# Designing a minibinder against an IstB domain ATP-binding protein

How can a small helical protein grip a surface where prolines and oily side chains lie among charged groups and exposed backbone? It must cover the nonpolar patches while giving polar atoms partners to replace the water they lose. This is the problem posed by a loop-rich site on the IstB domain ATP-binding protein of Cereibacter.

Target sequence: MRIAEAAPRRLPATVYLRELRERGYEGGISILKDWLAEQHPAVPAPPIVRFETPPGRQAQADWTAIRRGRNKLSAFVGTLGFSRLSFVWFADNERFDTLIEAHERFFDALGGVPHTILYDNMKTVLIDRDAYGPGQHRFNEGFRDFARHHGFGPRMCAPYRAQTKGKVERFNRYLKESFVWPLESRLRGQGLILDAATANARVGAWLRDVANLRIHAETKERPVDRFDMEKAQLLPRGPAWTGIVPTVPAILHDIHVPQHDLSVYDAIGRLA

Starting binder: DEWDREYREFFLRNARAQLRAKGWPEEEIDEAIAILRRLAEKSMDIASSLMYALYKGDPEYVRAVLEYADRQ

Computed backbone of the complex, before any changes:
């Protein structure tokens, strides 16, 4: 008789494989079910199993406005489909170069690249009604080259999909209520306005300690726990894209766009 | 289609590597991958859920996935 306190992870794996192999069509599932009932008495209400997207296959990304006008502040939000792991990065604009940087940081945070990324038509540069115009077509080509470089396929969701919009809006509200507005209130008491640098200095801890540890209503698991498996299914994180190399103006040779950011040195090192 | 086939092969390669990192013997890995391949040809959602259940080593989750698969 095996002692029940022994390493149960090894034993269950061996039994699973033997039973699955022996009964691969019907009998394997039945025998495994019976064995599981003997090891763990039947649970009439098992965990809800969600079958949405395979691990690493899809992420969703978009901008959401935090503040409009002269002191614009936007949040880039990326979410993995399997784990529901979320990434947030703040910027004072949504231009092409900023969108590229947001993606590079997203991939760094994941330690990999999703196989596809789904975008909302109105909020991304990936869907391009301007693809029918010459100038906007070039910008669309730049992003397709970026996507090819990293190996992900950009995809577009249909407009006005109520379920998709509701989930995005719910997360954006959560981000604002749980992170942005409390931080803004604290800064306002000090006579300060929240800017992208301050938000980005704080958001990593909020993602790590709050958002990605919270049991997700749909999966009934913490995003970080499901991501532990999903990470290995991401595409490898290769070098940063070099398609946006600033040229030094002929008159202003002293201008250095990024001087004191260690992430810039990492990006430069990846340009090879 | 060809993209779906490429993703399935990528998934299976990484599933093998993940089980190996968990210390599974090669014979058991080969058997798991054969089953995962068969399931993935029918539904990547089911294959992914089974792989996640095996990755966790969670017998109740394995049972739930297999019961669902049996009904499909």
């Amino acid at each position: 008789m095996r002692i029940a306190e022994a390493a149960p992870r090894r034993l269950p794996a061996t039994v699973y494989l033997r039973e699955l192999r022996e009964r691969g069509y019907e009998g394997g599932i039945s025998i495994l079910k019976d064995w599981l009932a003997e090891q763990h008495p039947a649970v009439p209400a098992p965990p809800i199993v969600r079958f949405e997207t395979p691990p690493g296959r899809q992420a969703q990304a978009d901008w959401t406005a935090i503040r409009r006008g002269r002191n614009k502040l936007s949040a880039f939000v990326g979410t993995l489909g399997f784990s529901r792991l979320s990434f947030v990065w703040f910027a004072d604009n949504e231009r092409f170069d900023t969108l590229i940087e947001a993606h590079e940081r997203f991939f760094d945070a994941l330690g990999g690249v999703p196989h596809t990324i789904l975008y909302d038509n109105m909020k991304t540069v990936l869907i391009d009604r301007d693809a029918y115009g010459p100038g906007q077509h070039r910008f669309n080509e730049g992003f397709r080259d970026f996507a090819r470089h990293h190996g992900f396929g950009p995809r577009m969701c249909a407009p006005y999909r109520a379920q998709t919009k509701g989930k995005v809006e719910r997360f954006n509200r959560y981000l604002k209520e749980s992170f942005v507005w409390p931080l803004e209130s604290r800064l306002r008491g000090q006579g300060l306005i929240l800017d992208a640098a301050t938000a980005n200095a704080r958001v990593g801890a909020w993602l790590r300690d709050v958002a990605n540890l919270r049991i997700h209503a749909e999966t009934k698991e913490r995003p970080v726990d499901r991501f532990d498996m999903e990470k290995a299914q991401l595409l490898p994180r290769g070098p940063a894209w070099t398609g946006i190399v600033p040229t030094v103006p002929a008159i202003l040779h002293d201008i250095h766009v990024p001087q004191h950011d260690l992430s810039v040195y990492d990006a430069i090192g990846r340009l090879a | 289609d060809e993209w779906d086939r490429e993703y399935r092969e990528f998934f299976l390669r990484n599933a093998r590597a993940q089980l190996r990192a968990k210390g599974w013997p090669e014979e058991e890995i080969d058997e798991a991958i054969a089953i995962l391949r068969r399931l993935a040809e029918k539904s990547m959602d089911i294959a992914s859920s089974l792989m996640y259940a095996l990755y966790k080593g969670d017998p109740e989750y394995v049972r739930a996935v297999l019961e669902y698969a049996d009904r499909q």

All structures and binding outcomes here come from computation, not measurement. Each trial alters the baseline, the best design so far, and is compared with it.

## Trial 1

Q: Good or bad for binding: phenylalanine 11 to lysine? In helix 1, the binder's Phe11 rests against target Pro55.

A: Bad, by a large predicted margin, so the baseline stays. The variant cannot be placed reliably on the target. A charged side chain is probably a poor partner for the nonpolar proline ring.

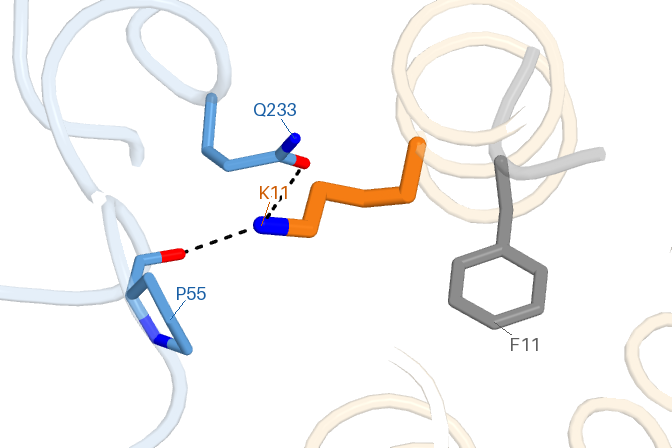
Phenylalanine 11 to lysine, with the old side chain gray, the new one orange, and target Pro55 and Gln233 blue. Here and below, any dashes link polar atoms that lie close in one sampled model; the text goes by what most predictions agree on, which may be fewer bonds.

## Trial 2

Q: What does asparagine 14 to phenylalanine do to affinity? This helix 1 asparagine only grazes target Ala232 and Gln233.

A: It lowers predicted affinity sharply and is dropped. No dependable binding arrangement emerges. A bulky ring may not fit where the small amide sits.

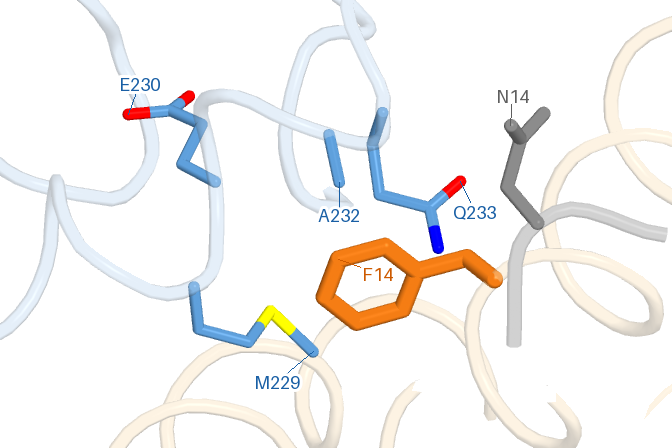
Asparagine 14 to phenylalanine, overlaid on the baseline pose near target Ala232 and Gln233.

## Trial 3

Q: Is tyrosine 52 to glycine worth pursuing? From helix 3, the tyrosine contacts target Phe82, Glu221, Arg226 and Met229, and hydrogen-bonds to Glu221.

A: No, it is predicted to bind far worse, and tyrosine stays. The variant's placement is uncertain. Glycine likely empties a well-filled patch and may also loosen the helix.

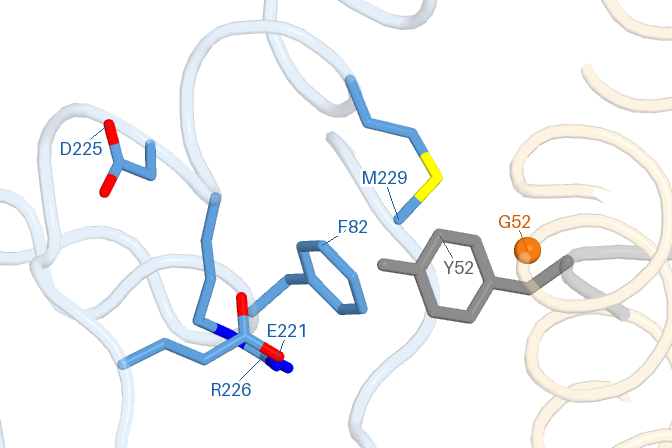
Tyrosine 52 to glycine, with target Phe82, Glu221, Arg226 and Met229.

## Trial 4

Q: Will phenylalanine 11 to leucine, replacing the ring against target Pro55, let the binder engage more strongly?

A: No, far less strongly in the prediction, so phenylalanine remains. Again no trustworthy complex results. Since both leucine and lysine fail, the position seems to need the ring's size or flatness as well as nonpolar character.

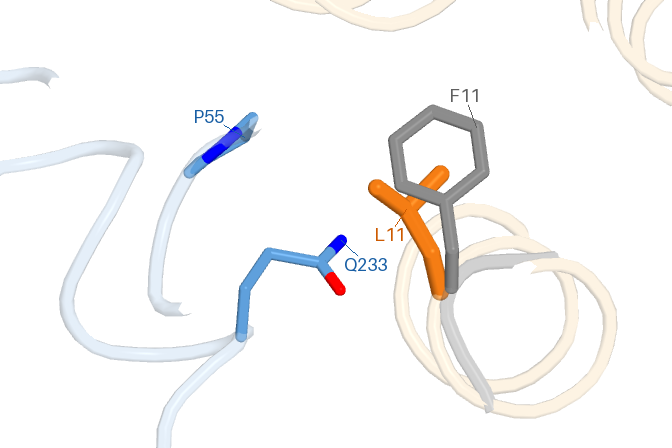
Phenylalanine 11 to leucine, overlaid on the baseline pose beside target Pro55 and Gln233.

## Trial 5

Q: Good or bad for binding: tyrosine 55 to isoleucine? This helix 3 tyrosine lies against target Asp228 and Met229, hydrogen-bonding to Asp228.

A: Bad for predicted binding, and it is not kept. Isoleucine merely brushes Met229. The binder shifts, and despite new contacts elsewhere, its Gln18 loses hydrogen bonds to target Met229 and Gln233. The shorter, branched side chain probably supports this edge less well.

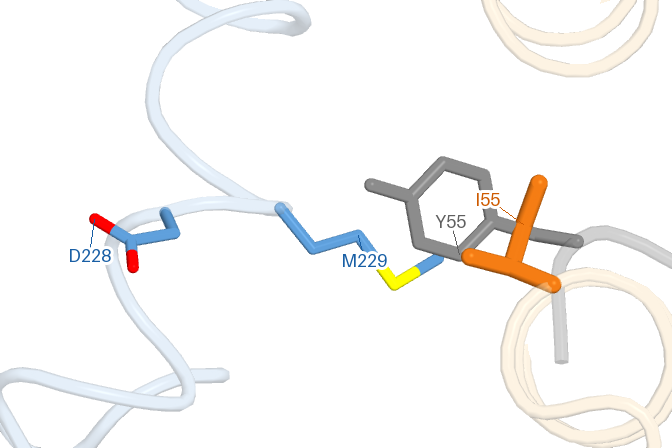
Tyrosine 55 to isoleucine, with target Asp228 and Met229.

## Trial 6

Q: What does phenylalanine 10 to tyrosine do to affinity? This helix 1 ring nestles against target His115, Gln233 and Leu235.

A: It raises predicted affinity and joins the baseline. Tyrosine keeps those contacts and adds a hydrogen bond to the backbone of target Leu234. That bond may help an aromatic ring suit this partly polar spot, without being a requirement of the position.

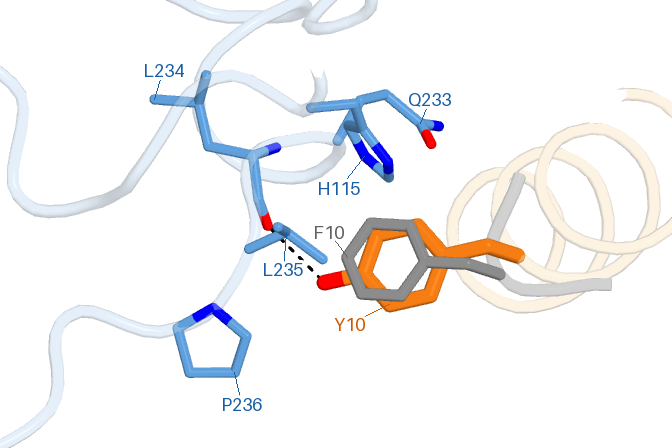
Phenylalanine 10 to tyrosine, with target His115, Gln233, Leu234 and Leu235.

## Trial 7

Q: Is tryptophan 3 to glutamate, together with tyrosine 61 to glutamine, worth pursuing? The helix 1 tryptophan leans on target His115 and Thr116, while the helix 4 tyrosine skims target Glu221 and Arg226.

A: Yes, the variant is predicted to bind better, and both substitutions carry forward. Binder Glu3 forms a salt bridge with target Arg155, and binder Gln61 lightly touches target Ile48. Charge pairing is a plausible reason, but neither substitution can be credited alone.

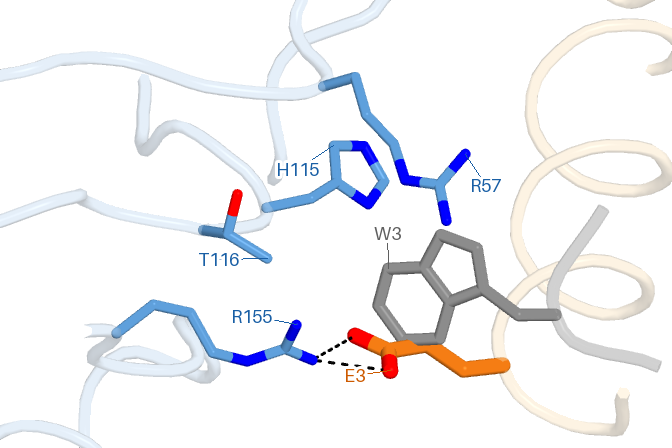
Tryptophan 3 to glutamate, with target His115, Thr116 and Arg155.

## Trial 8

Q: Will glycine 57 to tryptophan let the binder engage more strongly? This loop glycine makes only glancing contact with target Arg10.

A: No, about as strongly by prediction, so the baseline stands. Tryptophan settles against target Ala13, a contact perhaps too peripheral to matter.

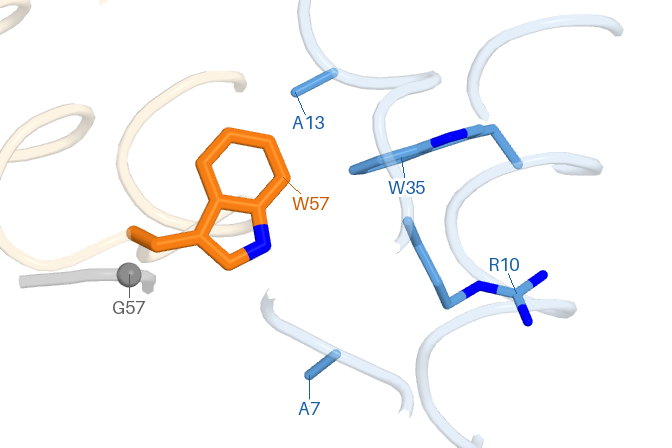
Glycine 57 to tryptophan, with target Arg10 and Ala13.

## Trial 9

Q: Good or bad for binding: aspartate 58 to serine? This loop aspartate has no consistent target partner.

A: Bad, with a large predicted loss, so aspartate stays. The variant finds no reliable position, and the baseline's contacts do not explain why. Aspartate might stabilize the start of helix 4 or supply a useful charge.

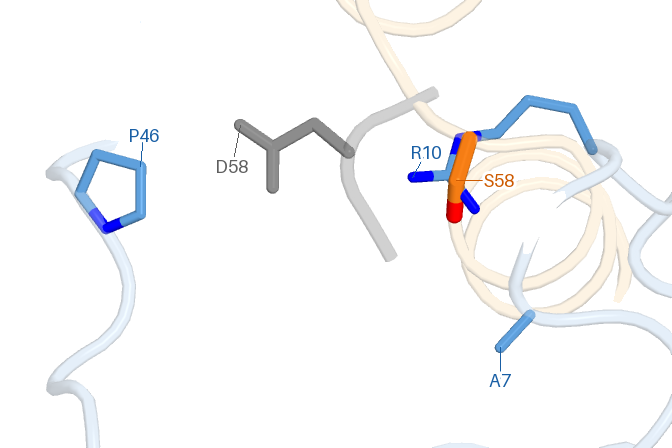
Aspartate 58 to serine, overlaid on the baseline pose with target Ala7, Arg10 and Pro46.

## Trial 10

Q: What does alanine 64 to phenylalanine do to affinity? In helix 4, the alanine just reaches target Ile48.

A: It leaves predicted affinity about unchanged and is not adopted. The ring covers target Ala45, Pro46 and Ile48, and binder Glu60 meets target Val43. Extra contact here apparently brings little net benefit.

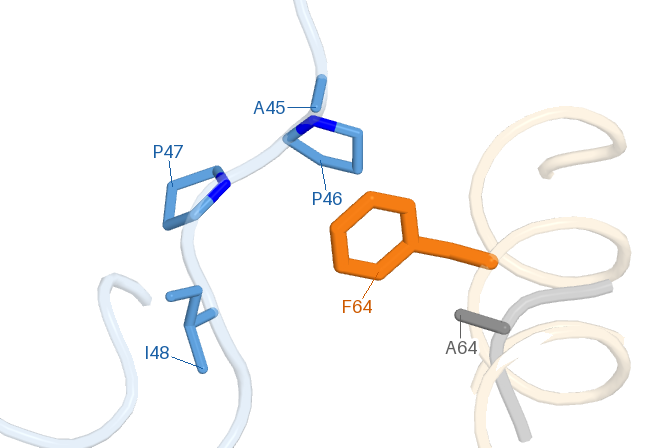
Alanine 64 to phenylalanine, with target Ala45, Pro46 and Ile48.

## Trial 11

Q: Is tyrosine 7 to isoleucine, together with alanine 64 to glycine, worth pursuing? The helix 1 tyrosine sits among target Pro54, Arg57 and His115 and hydrogen-bonds to the target's Pro55 backbone. The alanine grazes target Ile48.

A: No, predicted binding is far worse, and both are discarded. The binder docks differently, with its Ile7 contacting only target Arg57 and its Gly64 skimming target Pro47 and Val49. Lost aromatic contacts, a floppier helix 4, or both could be responsible.

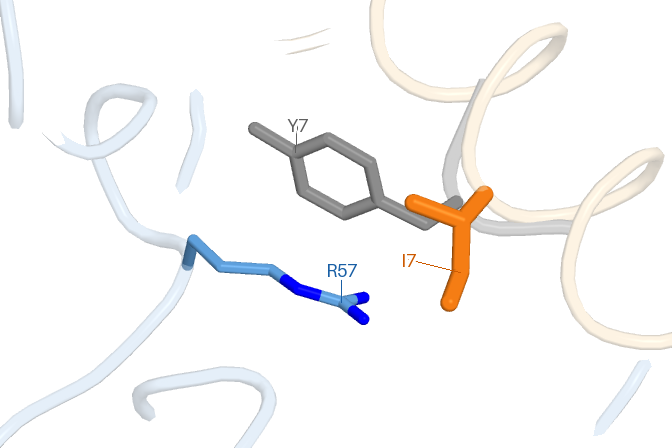
Tyrosine 7 to isoleucine near target Arg57, with the old binder overlaid on the new pose.

## Trial 12

Q: Will tyrosine 68 to aspartate let the binder engage more strongly? This helix 4 tyrosine brushes target Ile48.

A: No, modelled binding is about as strong, and tyrosine is retained. Aspartate contacts Ile48 and forms a salt bridge with target Arg50. The cost of stripping water from the charges may offset their attraction.

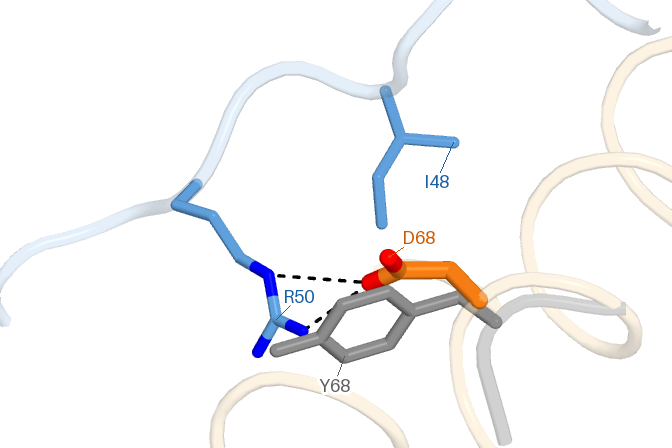
Tyrosine 68 to aspartate near target Ile48 and Arg50, with the old binder overlaid on the new pose.

## Trial 13

Q: Good or bad for binding: tyrosine 10 to methionine? The tyrosine touches target His115, Gln233, Leu234 and Leu235, and hydrogen-bonds to the Leu234 backbone.

A: Neither, according to the prediction, so tyrosine stays. Methionine keeps only the Gln233 contact. Binder Phe11 and Gln18 lose contacts, while binder Arg63 gains one with target His40. The backbone bond therefore looks dispensable, and the contacts do not readily explain how methionine keeps pace.

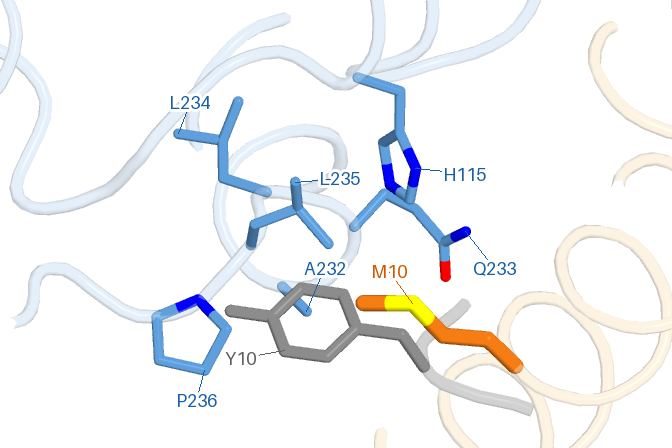
Tyrosine 10 to methionine, with target His115, Gln233, Leu234 and Leu235.

## Trial 14

Q: What do glutamate 3 to glutamine and glutamate 28 to aspartate together do to affinity? Binder Glu3 pairs with target Arg155, and binder Glu28, in helix 2, rests on target Val15.

A: They leave computed affinity about the same, and neither is kept. The glutamine hydrogen-bonds to Arg155, and the aspartate forms a salt bridge with target Arg21. A neutral polar partner may satisfy Arg155, or the two effects may cancel.

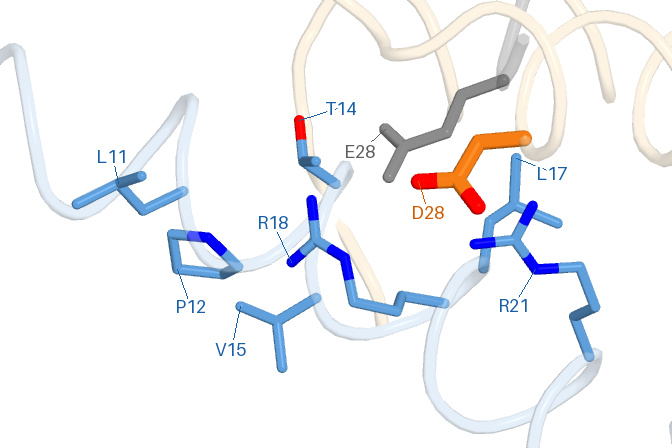
Glutamate 28 to aspartate, with target Val15 and Arg21.

## Trial 15

Q: Is proline 59 to phenylalanine worth pursuing? At the start of helix 4, the proline lightly touches target Leu36 and His40.

A: Yes, it is predicted to bind better and becomes the baseline. Phenylalanine itself has no lasting target contact, but the binder shifts. Its Ser48 moves from target Pro55 to Glu52, its Ser49 hydrogen-bonds to that glutamate's backbone, and its Tyr55 releases target Asp228. The benefit is probably indirect, arising from this repositioning.

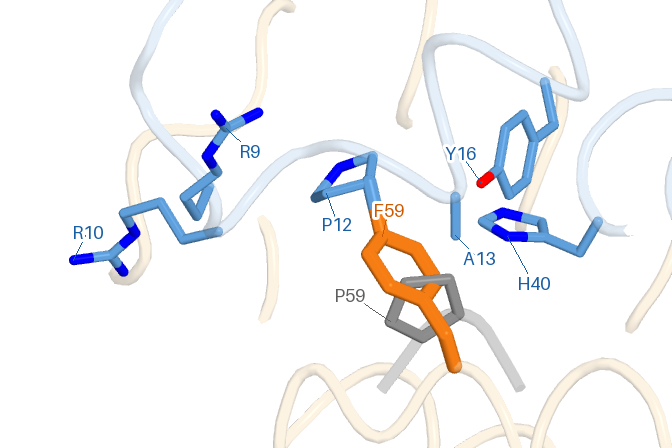
Proline 59 to phenylalanine, with target Tyr16 and His40.

## Trial 16

Q: Will tyrosine 7 to phenylalanine let the binder engage more strongly? The tyrosine contacts target Pro54, Arg57 and His115, and hydrogen-bonds to the target's Pro55 backbone.

A: No, less strongly by prediction, so tyrosine stays. The ring keeps its neighbors but loses the hydrogen bond. The binder also shifts, trading several contacts, and its Phe11 leaves target Pro55. The hydroxyl likely helps hold helix 1 in place.

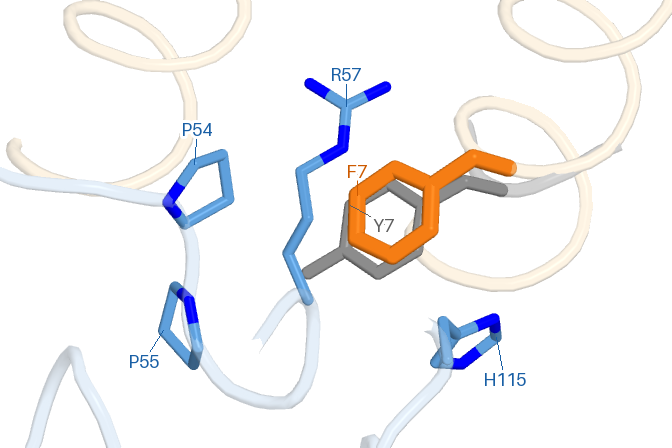
Tyrosine 7 to phenylalanine, with target Pro54, Pro55, Arg57 and His115.

## What the target wants

The best design comes from trial 15 and is predicted to bind far better than the start, with a confidently modelled interface. It carries tryptophan 3 to glutamate, phenylalanine 10 to tyrosine, proline 59 to phenylalanine and tyrosine 61 to glutamine.

Final binder: DEEDREYREYFLRNARAQLRAKGWPEEEIDEAIAILRRLAEKSMDIASSLMYALYKGDFEQVRAVLEYADRQ

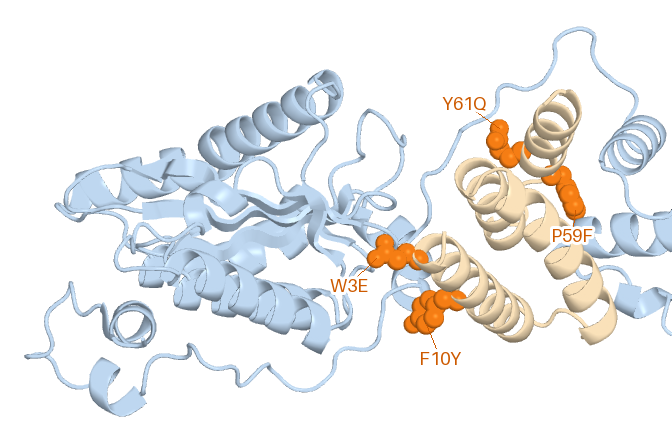
The final complex, with the target pale blue, the binder pale orange and side chains that differ from the start as orange spheres.

The predictions favor aromatic anchors on binder helices 1 and 3: Tyr7 with its hydroxyl and Phe11 against the target's Pro54–Pro55 loop, and binder Tyr52 and Tyr55 around target Met229. Binder position 10 accepts tyrosine or methionine, and phenylalanine is preferred to proline at 59.

Around these anchors, they favor polar partners for the target's arginines. In the final model, binder Glu3 pairs with target Arg155, where glutamine may also serve, and binder Asp58 pairs with target Arg50. The binder's Asn14 and Gln61 hydrogen-bond to target backbone.

The predictions argue against replacing the rings at binder positions 7, 11, 52 and 55, putting a bulky ring at 14, or exchanging Asp58 for serine. The added contacts tried at 57, 64 and 68 bring no clear predicted gain.